# Mutations in a nanobody modelled against a DUF1798 family protein

## The starting design

The starting design was a 125-residue nanobody (VHH) directed at a DUF1798 family protein. Nothing was measured in the laboratory: all structures were computed, and each effect was judged from the predicted interface.

Target sequence: MLQQCIESLMNDIIRIEHYFKASKDGQQFNFVMDIQPFTEKVDKHLSMLENYKVQVISLPLMNEKKYQLMIAHIKDLSVSCFFSKTSKKVFIDQFKAVKHELHYLNRMINT

Starting nanobody sequence: QVQLVESGGGVVQPGRSLRLSCAASGSISSLSAMGWYRQAPGKQRELVASILSLSGATNYADSVKGRFTISRDNSKNTMYLQMNSLKPEDTAVYYCYAAPSYLAFFGKAEEYNYWGQGTQVTVSS

Predicted complex (target, then binder):
């Protein structure tokens, strides 16, 4: 269901923020054990959301361009969060935008 | 379809610098990662550097960290590799690549990469 897709992605961005903080604190991540499993999980959640694209882009504050940009930012964040050299300003700006959009979707589905 | 054209290769002495360029054209809005591979004679192709399209996060091979810098100029759809403090072991054909898959940032899922023609870099005394 669409609600479950949104909840899964909201959990994913919580993990993204956690990984970003850990990487800035000096934690190293292994591609096979840490990074690939997480990015594949996020990709699966995004593919499930695609089944509801028409419903999502029909919402008052959504459209095709915003939807595609949200997807692209989530994919990019799911990788960039593992690297300490990722700009904090760029990461936080992208993260806040995605978080805002997912909370909007969550509100609209529950009303 | 994506077309990639490299330039900037050449012959230089050790310790010198070169800047490679990769101009991208075509359906580039779907690309998630871009970067550079190199292949020395008798060796397998190896990832040198990569960059993510939106965040600009970068990844480097250990052998080039601190010497090479990857960057983009989005207004020109051009990616650059600044190569400083060049060594004879940097001699190779350098290929730019672009990919729809974020796994390509790590040098994975190469079957979906678009490739340039390659540019020769030779570092010799």
């Amino acid at each position: 269901m669409l609600q479950q897709c949104i909840e899964s992605l909201m959990n994913d961005i919580i993990r993204i923020e956690h990984y970003f903080k850990a990487s800035k604190d000096g934690q190293q991540f292994n591609f096979v054990m840490d990074i690939q499993p997480f990015t594949e999980k996020v990709d699966k959640h995004l593919s499930m959301l695609e089944n509801y694209k028409v419903q999502v882009i029909s919402l008052p504050l959504m459209n095709e361009k915003k939807y595609q940009l949200m997807i692209a930012h989530i994919k990019d964040l799911s990788v960039s969060c593992f690297f300490s050299k990722t700009s904090k300003k760029v990461f936080i700006d992208q993260f806040k935008a995605v978080k805002h959009e997912l909370h909007y979707l969550n509100r609209m589905i529950n009303t | 379809q994506v077309q990639l054209v490299e330039s900037g290769g050449g012959v230089v002495q050790p310790g010198r610098s070169l800047r490679l360029s990769c101009a991208a054209s075509g359906s580039i809005s779907s690309l998630s990662a871009m970067g550079w591979y190199r292949q020395a004679p008798g060796k397998q192709r190896e990832l040198v550097a990569s960059i993510l399209s939106l965040s600009g996060a970068t990844n480097y091979a250990d052998s080039v960290k601190g010497r090479f810098t990857i960057s983009r100029d989005n207004s020109k759809n051009t990616m650059y590799l600044q190569m400083n403090s060049l060594k004879p072991e940097d001699t190779a054909v350098y290929y730019c690549y672009a990919a729809p898959s974020y796994l390509a940032f790590f040098g994975k899922a190469e079957e979906y990469n678009y490739w340039g023609q390659g540019t020769q870099v030779t570092v010799s005394s």

Residues are numbered sequentially along each chain, without an antibody numbering scheme.

The nanobody lay against a largely helical surface, using its CDR2 and CDR3 loops. In CDR2, L52 packed on target D76, V79 and S80, L54 on target A72, H73 and D76, and A57 on target S80. L54 and S55 made backbone hydrogen bonds to target D76, and the S55 side chain also bonded to it. In CDR3, Y102 rested on target K75 and V79, while L103, F105, F106 and K108 together covered a hydrophobic patch formed by target F31, I35, V79 and F83.

Each round mutated the best design so far, called the template, and was compared with it.

## Round 1: N59P

The N59P variant's predicted binding fell far short of the template's. N59, in CDR2, had made no steady contact with the target, and with proline there the complex could not be modelled with confidence. Proline restricts the backbone and lacks an amide hydrogen, so it may have disturbed the structure supporting the loop. The mutation was discarded.

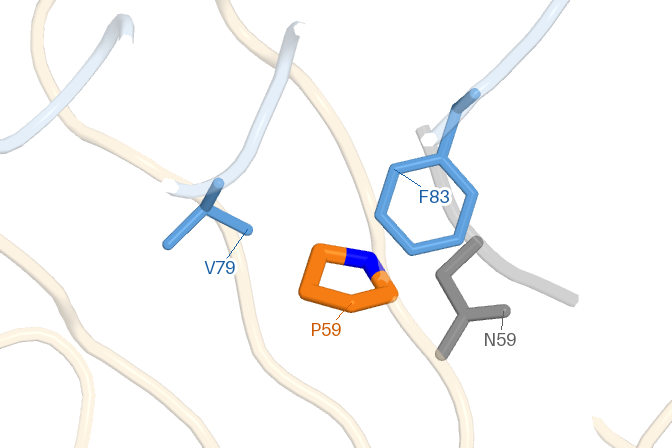
N59P near target V79 and F83, with the old side chain in gray, the new one in orange and target residues in blue. Throughout, dashed lines are the polar contacts of just the one model drawn; the description keeps to bonds found in a majority of the models.

## Round 2: T58A+N59F

There was reason to expect that T58A+N59F made binding stronger. Neither original CDR2 residue had engaged the target steadily. Afterwards, F59 packed on F83, in a target loop, and A58 grazed the same ring. Added nonpolar contact with an aromatic side chain could explain the gain, although the contributions of the two mutations were not separated. This variant became the template.

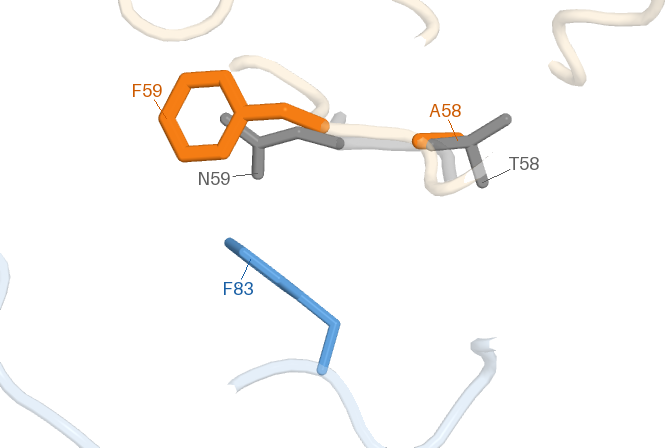
N59F and T58A with target F83.

## Round 3: F59N+L103G

F59N+L103G produced much weaker predicted binding. Restoring asparagine removed the packing of position 59 on target F83. In CDR3, neither L103 in this template nor its glycine replacement held a steady contact, but glycine could have loosened the loop. Either mutation might have caused the decline, which a new salt bridge between nanobody K108 and target E40 did not offset. The template was kept.

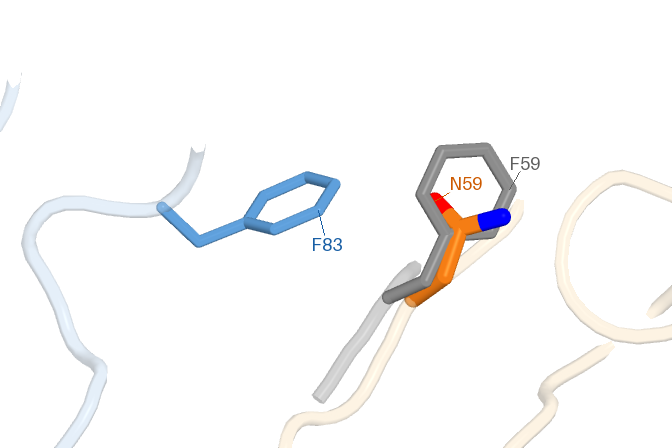
F59N with target F83.

## Round 4: Y102R

With Y102R, the prediction was for greatly improved binding. In the template, this CDR3 tyrosine had packed on target K75 and D76. Arginine packed on target T39, K75 and V79, formed a salt bridge with D43, and hydrogen-bonded to S78 and to the backbones of T39 and K75.

Arginine carries hydrogen-bond donors at the end of a long, flexible stem. That appeared to suit a site where a carboxylate, a hydroxyl and backbone carbonyls lay just beyond a nonpolar surface. Y102R was carried forward.

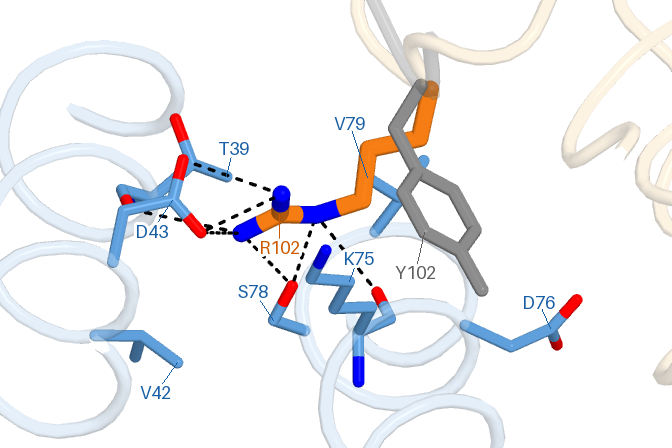
Y102R among target T39, D43, K75, S78 and V79.

## Round 5: A57L+A58T

The A57L+A58T variant outperformed the template in predicted binding. In CDR2, A57 had reached only target S80, whereas the longer leucine also packed on F83 and K85 in the adjoining target loop. Position 58, now back to its original threonine, went from no steady contact to backbone and side-chain hydrogen bonds with target K85.

Closer engagement of this loop seemed to outweigh the loss of packing by nanobody L52 on target S80 and by nanobody F105 on target F83. Neither mutation was tested alone, and both entered the template.

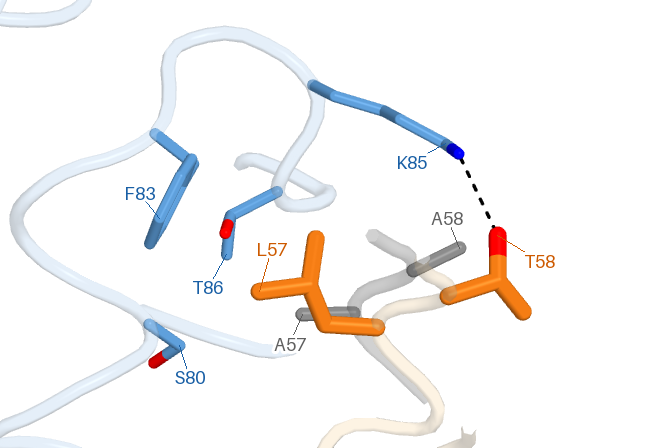
A57L and A58T beside target S80, F83, K85 and T86.

## Round 6: L52F

L52F was expected to weaken binding greatly. Phenylalanine at this CDR2 position packed on target D76 and V79, just as leucine had, but nanobody T58 lost its side-chain hydrogen bond to target K85. These contacts did little to explain so large a decline. The rigid, bulkier ring may have fitted poorly and shifted the loop. L52 was retained.

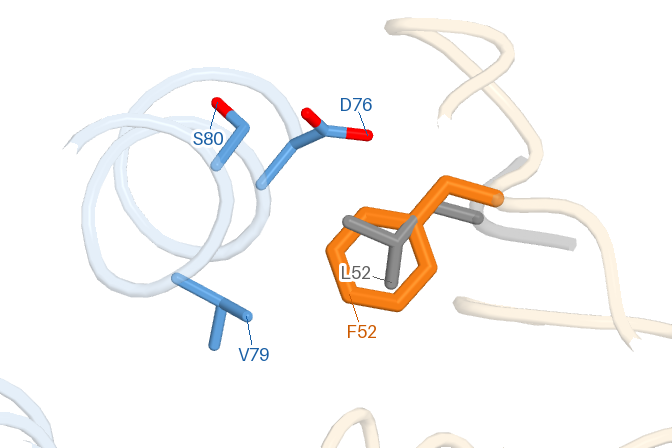
L52F against target D76, V79 and S80.

## Round 7: L52R+S55N

The modelled result of L52R+S55N was far weaker binding. The pair replaced the leucine lying on target D76 and V79 and the serine hydrogen-bonded to D76, and no reliable binding arrangement emerged. A long, charged side chain at 52 or a larger one at 55 could have disrupted CDR2, but there were no dependable contacts from which to tell. Neither was adopted.

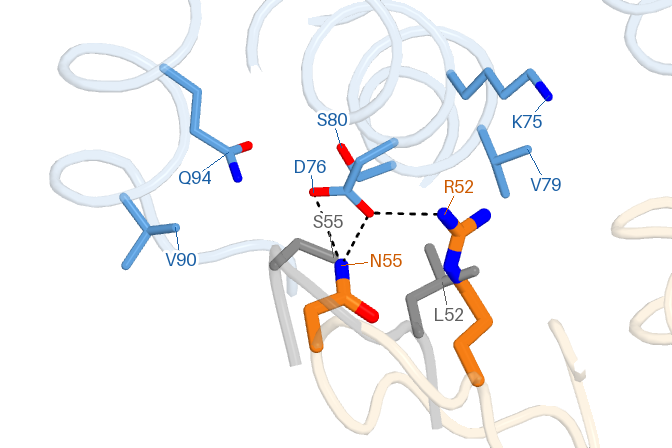
L52R and S55N near target D76, V79, S80, V90 and Q94.

## Round 8: S55R

If S55R were made, binding would probably be severely compromised, according to the prediction. Arginine formed a salt bridge with target D76, hydrogen-bonded to S80 and Q94, and packed on D76, V90 and Q94. Nanobody F105 also regained target F83.

However, the hydrogen bonds that serine had made to D76 disappeared, as did the L54 backbone bond and the L52 packing on that target residue. The close fit of CDR2 around the aspartate was apparently worth more than the new contacts, even with complementary charges. S55 was retained.

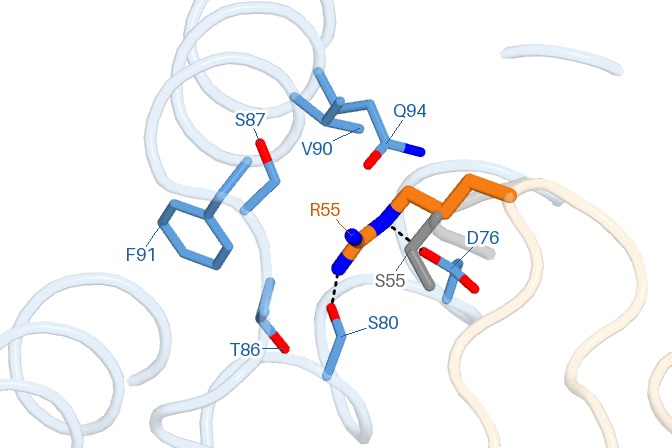
S55R with target D76, S80, V90 and Q94.

## Round 9: T58I+L103P

Predicted binding of the T58I+L103P variant lagged far behind that of the template. Isoleucine kept the backbone hydrogen bond to target K85 but had no hydroxyl for the side-chain bond. In CDR3, proline gave up the packing of L103 on target F31. Nanobody K108 also left F31, and R102 lost its bond to the backbone of target T39, although F59 gained contact with target F83.

The losses along CDR3 suggested that proline had reshaped the loop, but a contribution from T58I could not be excluded. Both were discarded.

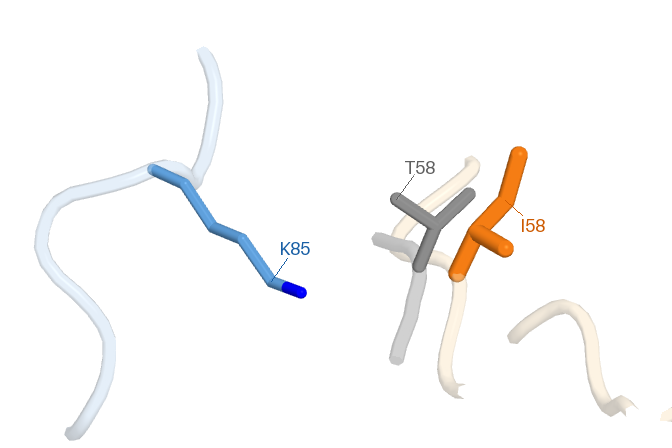
T58I beside target K85.

## Round 10: S55Y+T58I

There was reason to expect much weaker binding from S55Y+T58I. Tyrosine packed on target V90 and Q94 in place of the serine's hydrogen bonds to D76. I58 again kept only the backbone bond to target K85, and nanobody L57 lost target S80. The result was consistent with a need for a small residue at 55, though it did not isolate that mutation. The template stood.

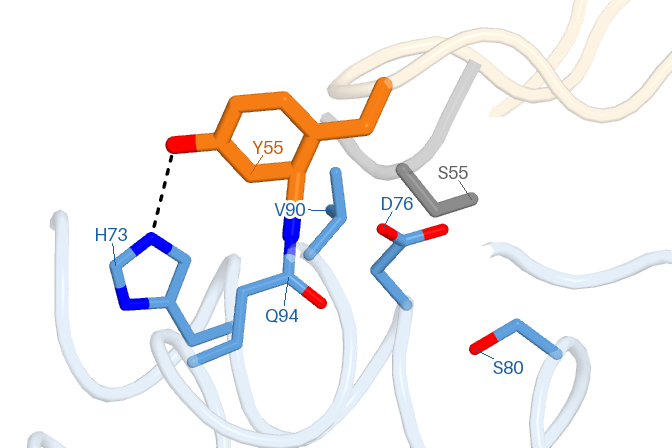
S55Y near target D76, V90 and Q94.

## Round 11: R102Q

R102Q left predicted binding essentially unaltered. Glutamine hydrogen-bonded to target D43 and S78 and packed on K75 and V79. The salt bridge, the contacts with target T39 and the side chain's bond to the K75 backbone were lost, while nanobody P100 gained a backbone hydrogen bond to target K75.

A positive charge therefore seemed dispensable, provided that a flexible polar side chain still reached target D43 and S78. With no clear gain, R102 stayed.

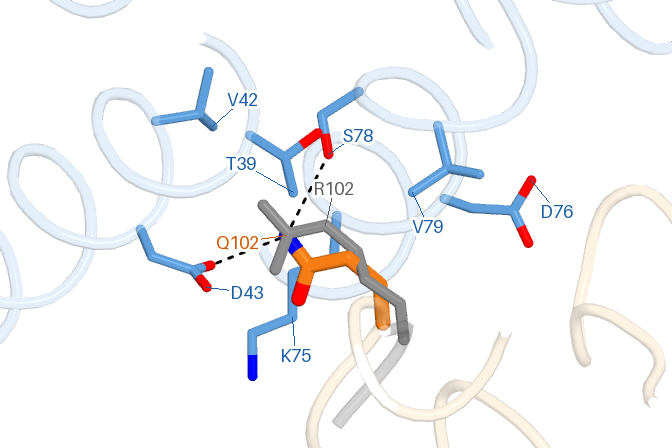
R102Q among target T39, D43, K75, S78 and V79.

## Round 12: M34S+R102Y

With M34S+R102Y, binding would be expected to suffer greatly. Position 34, in CDR1, made no steady target contact as either residue. Tyrosine at 102 packed on target T39, D43, K75 and V79 and bonded to the T39 backbone, but lacked the polar interactions with D43 and S78 that arginine and glutamine had shared.

This agreed with round 4, although shortening M34 might also have disturbed the nanobody's own packing. The pair was discarded.

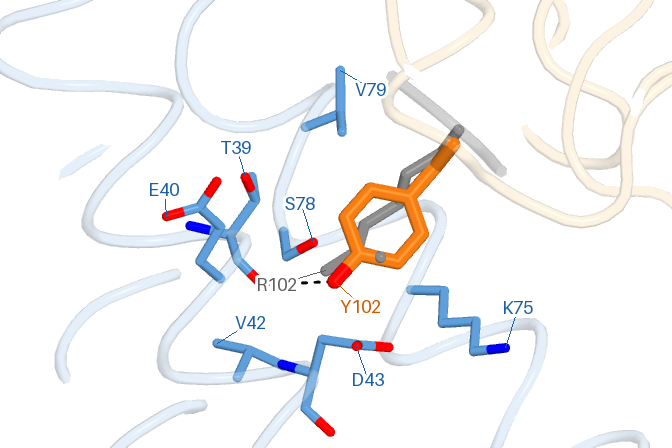
R102Y among target T39, D43, K75, S78 and V79.

## Round 13: K108T

The K108T variant's predicted binding paralleled the template's. Threonine at this CDR3 position packed on target F31, as lysine had. The contact apparently required neither the length nor the charge of lysine. K108 remained in the template.

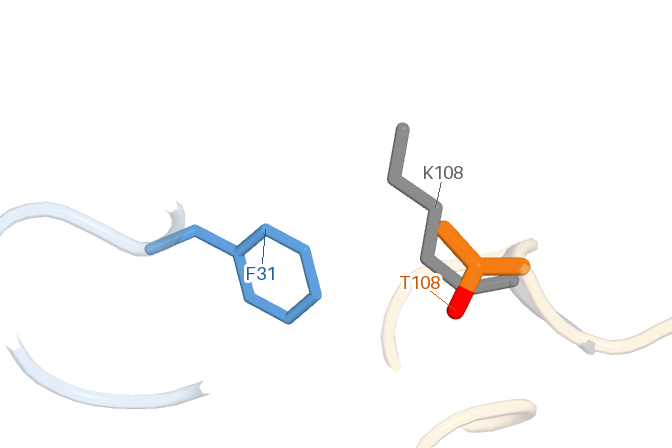
K108T beside target F31.

## Round 14: L57I+K108L

L57I+K108L was expected to make binding weaker. Isoleucine kept contact with target S80 and F83 but exchanged K85 for T86, and nanobody T58 lost its side-chain bond to target K85. L108 still packed on target F31.

Because the contact changes clustered in CDR2, the branching of isoleucine close to the backbone was a plausible cause, but K108L was not tested separately. Neither mutation was kept.

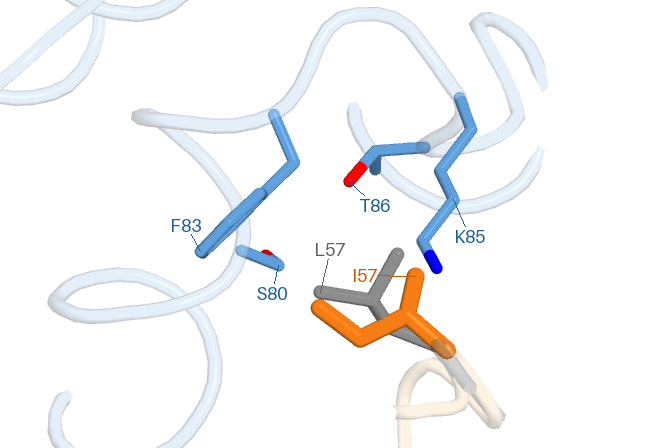
L57I with target S80, F83, K85 and T86.

## Round 15: S53T

S53T produced no appreciable change in predicted binding. Both serine and threonine at this CDR2 position only brushed target D76, so the extra methyl group seemed to be accommodated without adding a useful contact. S53 was retained.

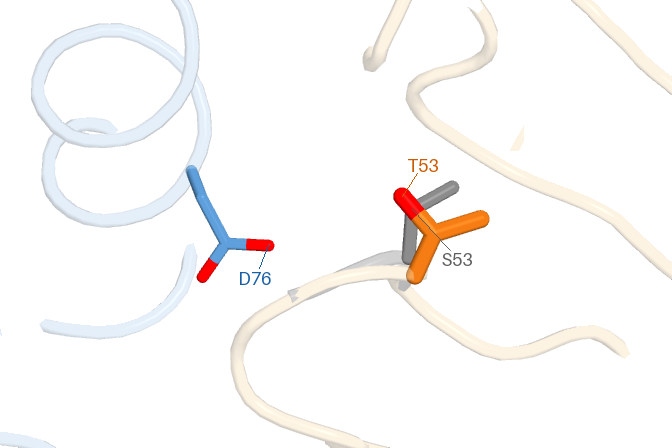
S53T near target D76.

## Round 16: T58G

If T58G were made, modelled binding would remain about the same. Glycine lost the threonine's hydrogen bonds to target K85, while nanobody L52 regained target S80 and F105 regained target F83.

The K85 bonds thus appeared exchangeable for packing elsewhere, and their loss alone was unlikely to explain the declines in earlier rounds. The template was left unchanged.

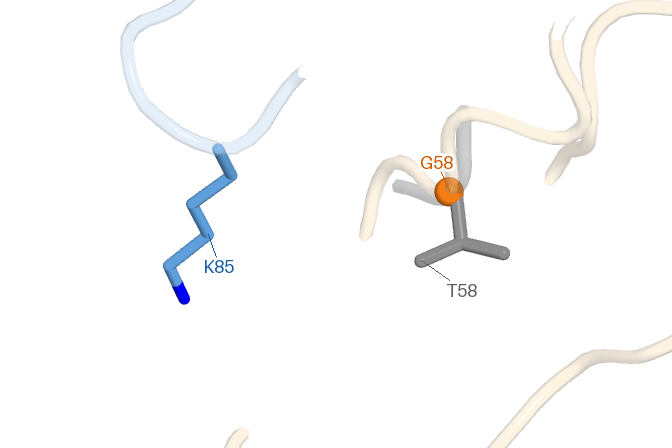
T58G beside target K85.

## The final design

The best design was the template established in round 5, which differed from the start by A57L+N59F+Y102R. Its interface was modelled with confidence, and its predicted binding was far better than that of the starting design. F59 was carried along, but it made no steady target contact in the final model.

Final nanobody sequence: QVQLVESGGGVVQPGRSLRLSCAASGSISSLSAMGWYRQAPGKQRELVASILSLSGLTFYADSVKGRFTISRDNSKNTMYLQMNSLKPEDTAVYYCYAAPSRLAFFGKAEEYNYWGQGTQVTVSS

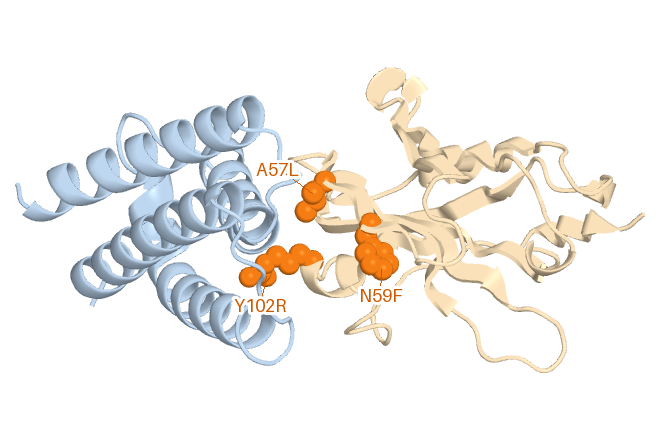
The whole final complex, with the target in pale blue, the nanobody in pale orange and side chains that differ from the start as orange spheres.

## What the target wants from a binder

The predictions favored a flexible hydrogen-bond donor at nanobody position 102, able to lie across target K75 and V79 and reach D43 and S78. Arginine and glutamine served about equally, whereas tyrosine fared much worse.

They also favored a close fit of CDR2 around target D76, with leucine at 52, the backbone bond from L54 and a small serine at 55. Every variant with a larger residue at 52 or 55 fared far worse, even when it offered the aspartate a salt bridge. Leucine at 57, spanning target S80, F83 and K85, was part of a favorable pair, while isoleucine there was part of an unfavorable one.

The target's hydrophobic patch of F31, I35, V79 and F83 was covered chiefly by nanobody F106, with help from L103 and F105, although neither of these phenylalanines was varied. S53T, T58G and K108T were each tolerated. The predictions argued against proline at 59 and, less conclusively because they occurred only in pairs, against isoleucine at 58 and glycine or proline at 103.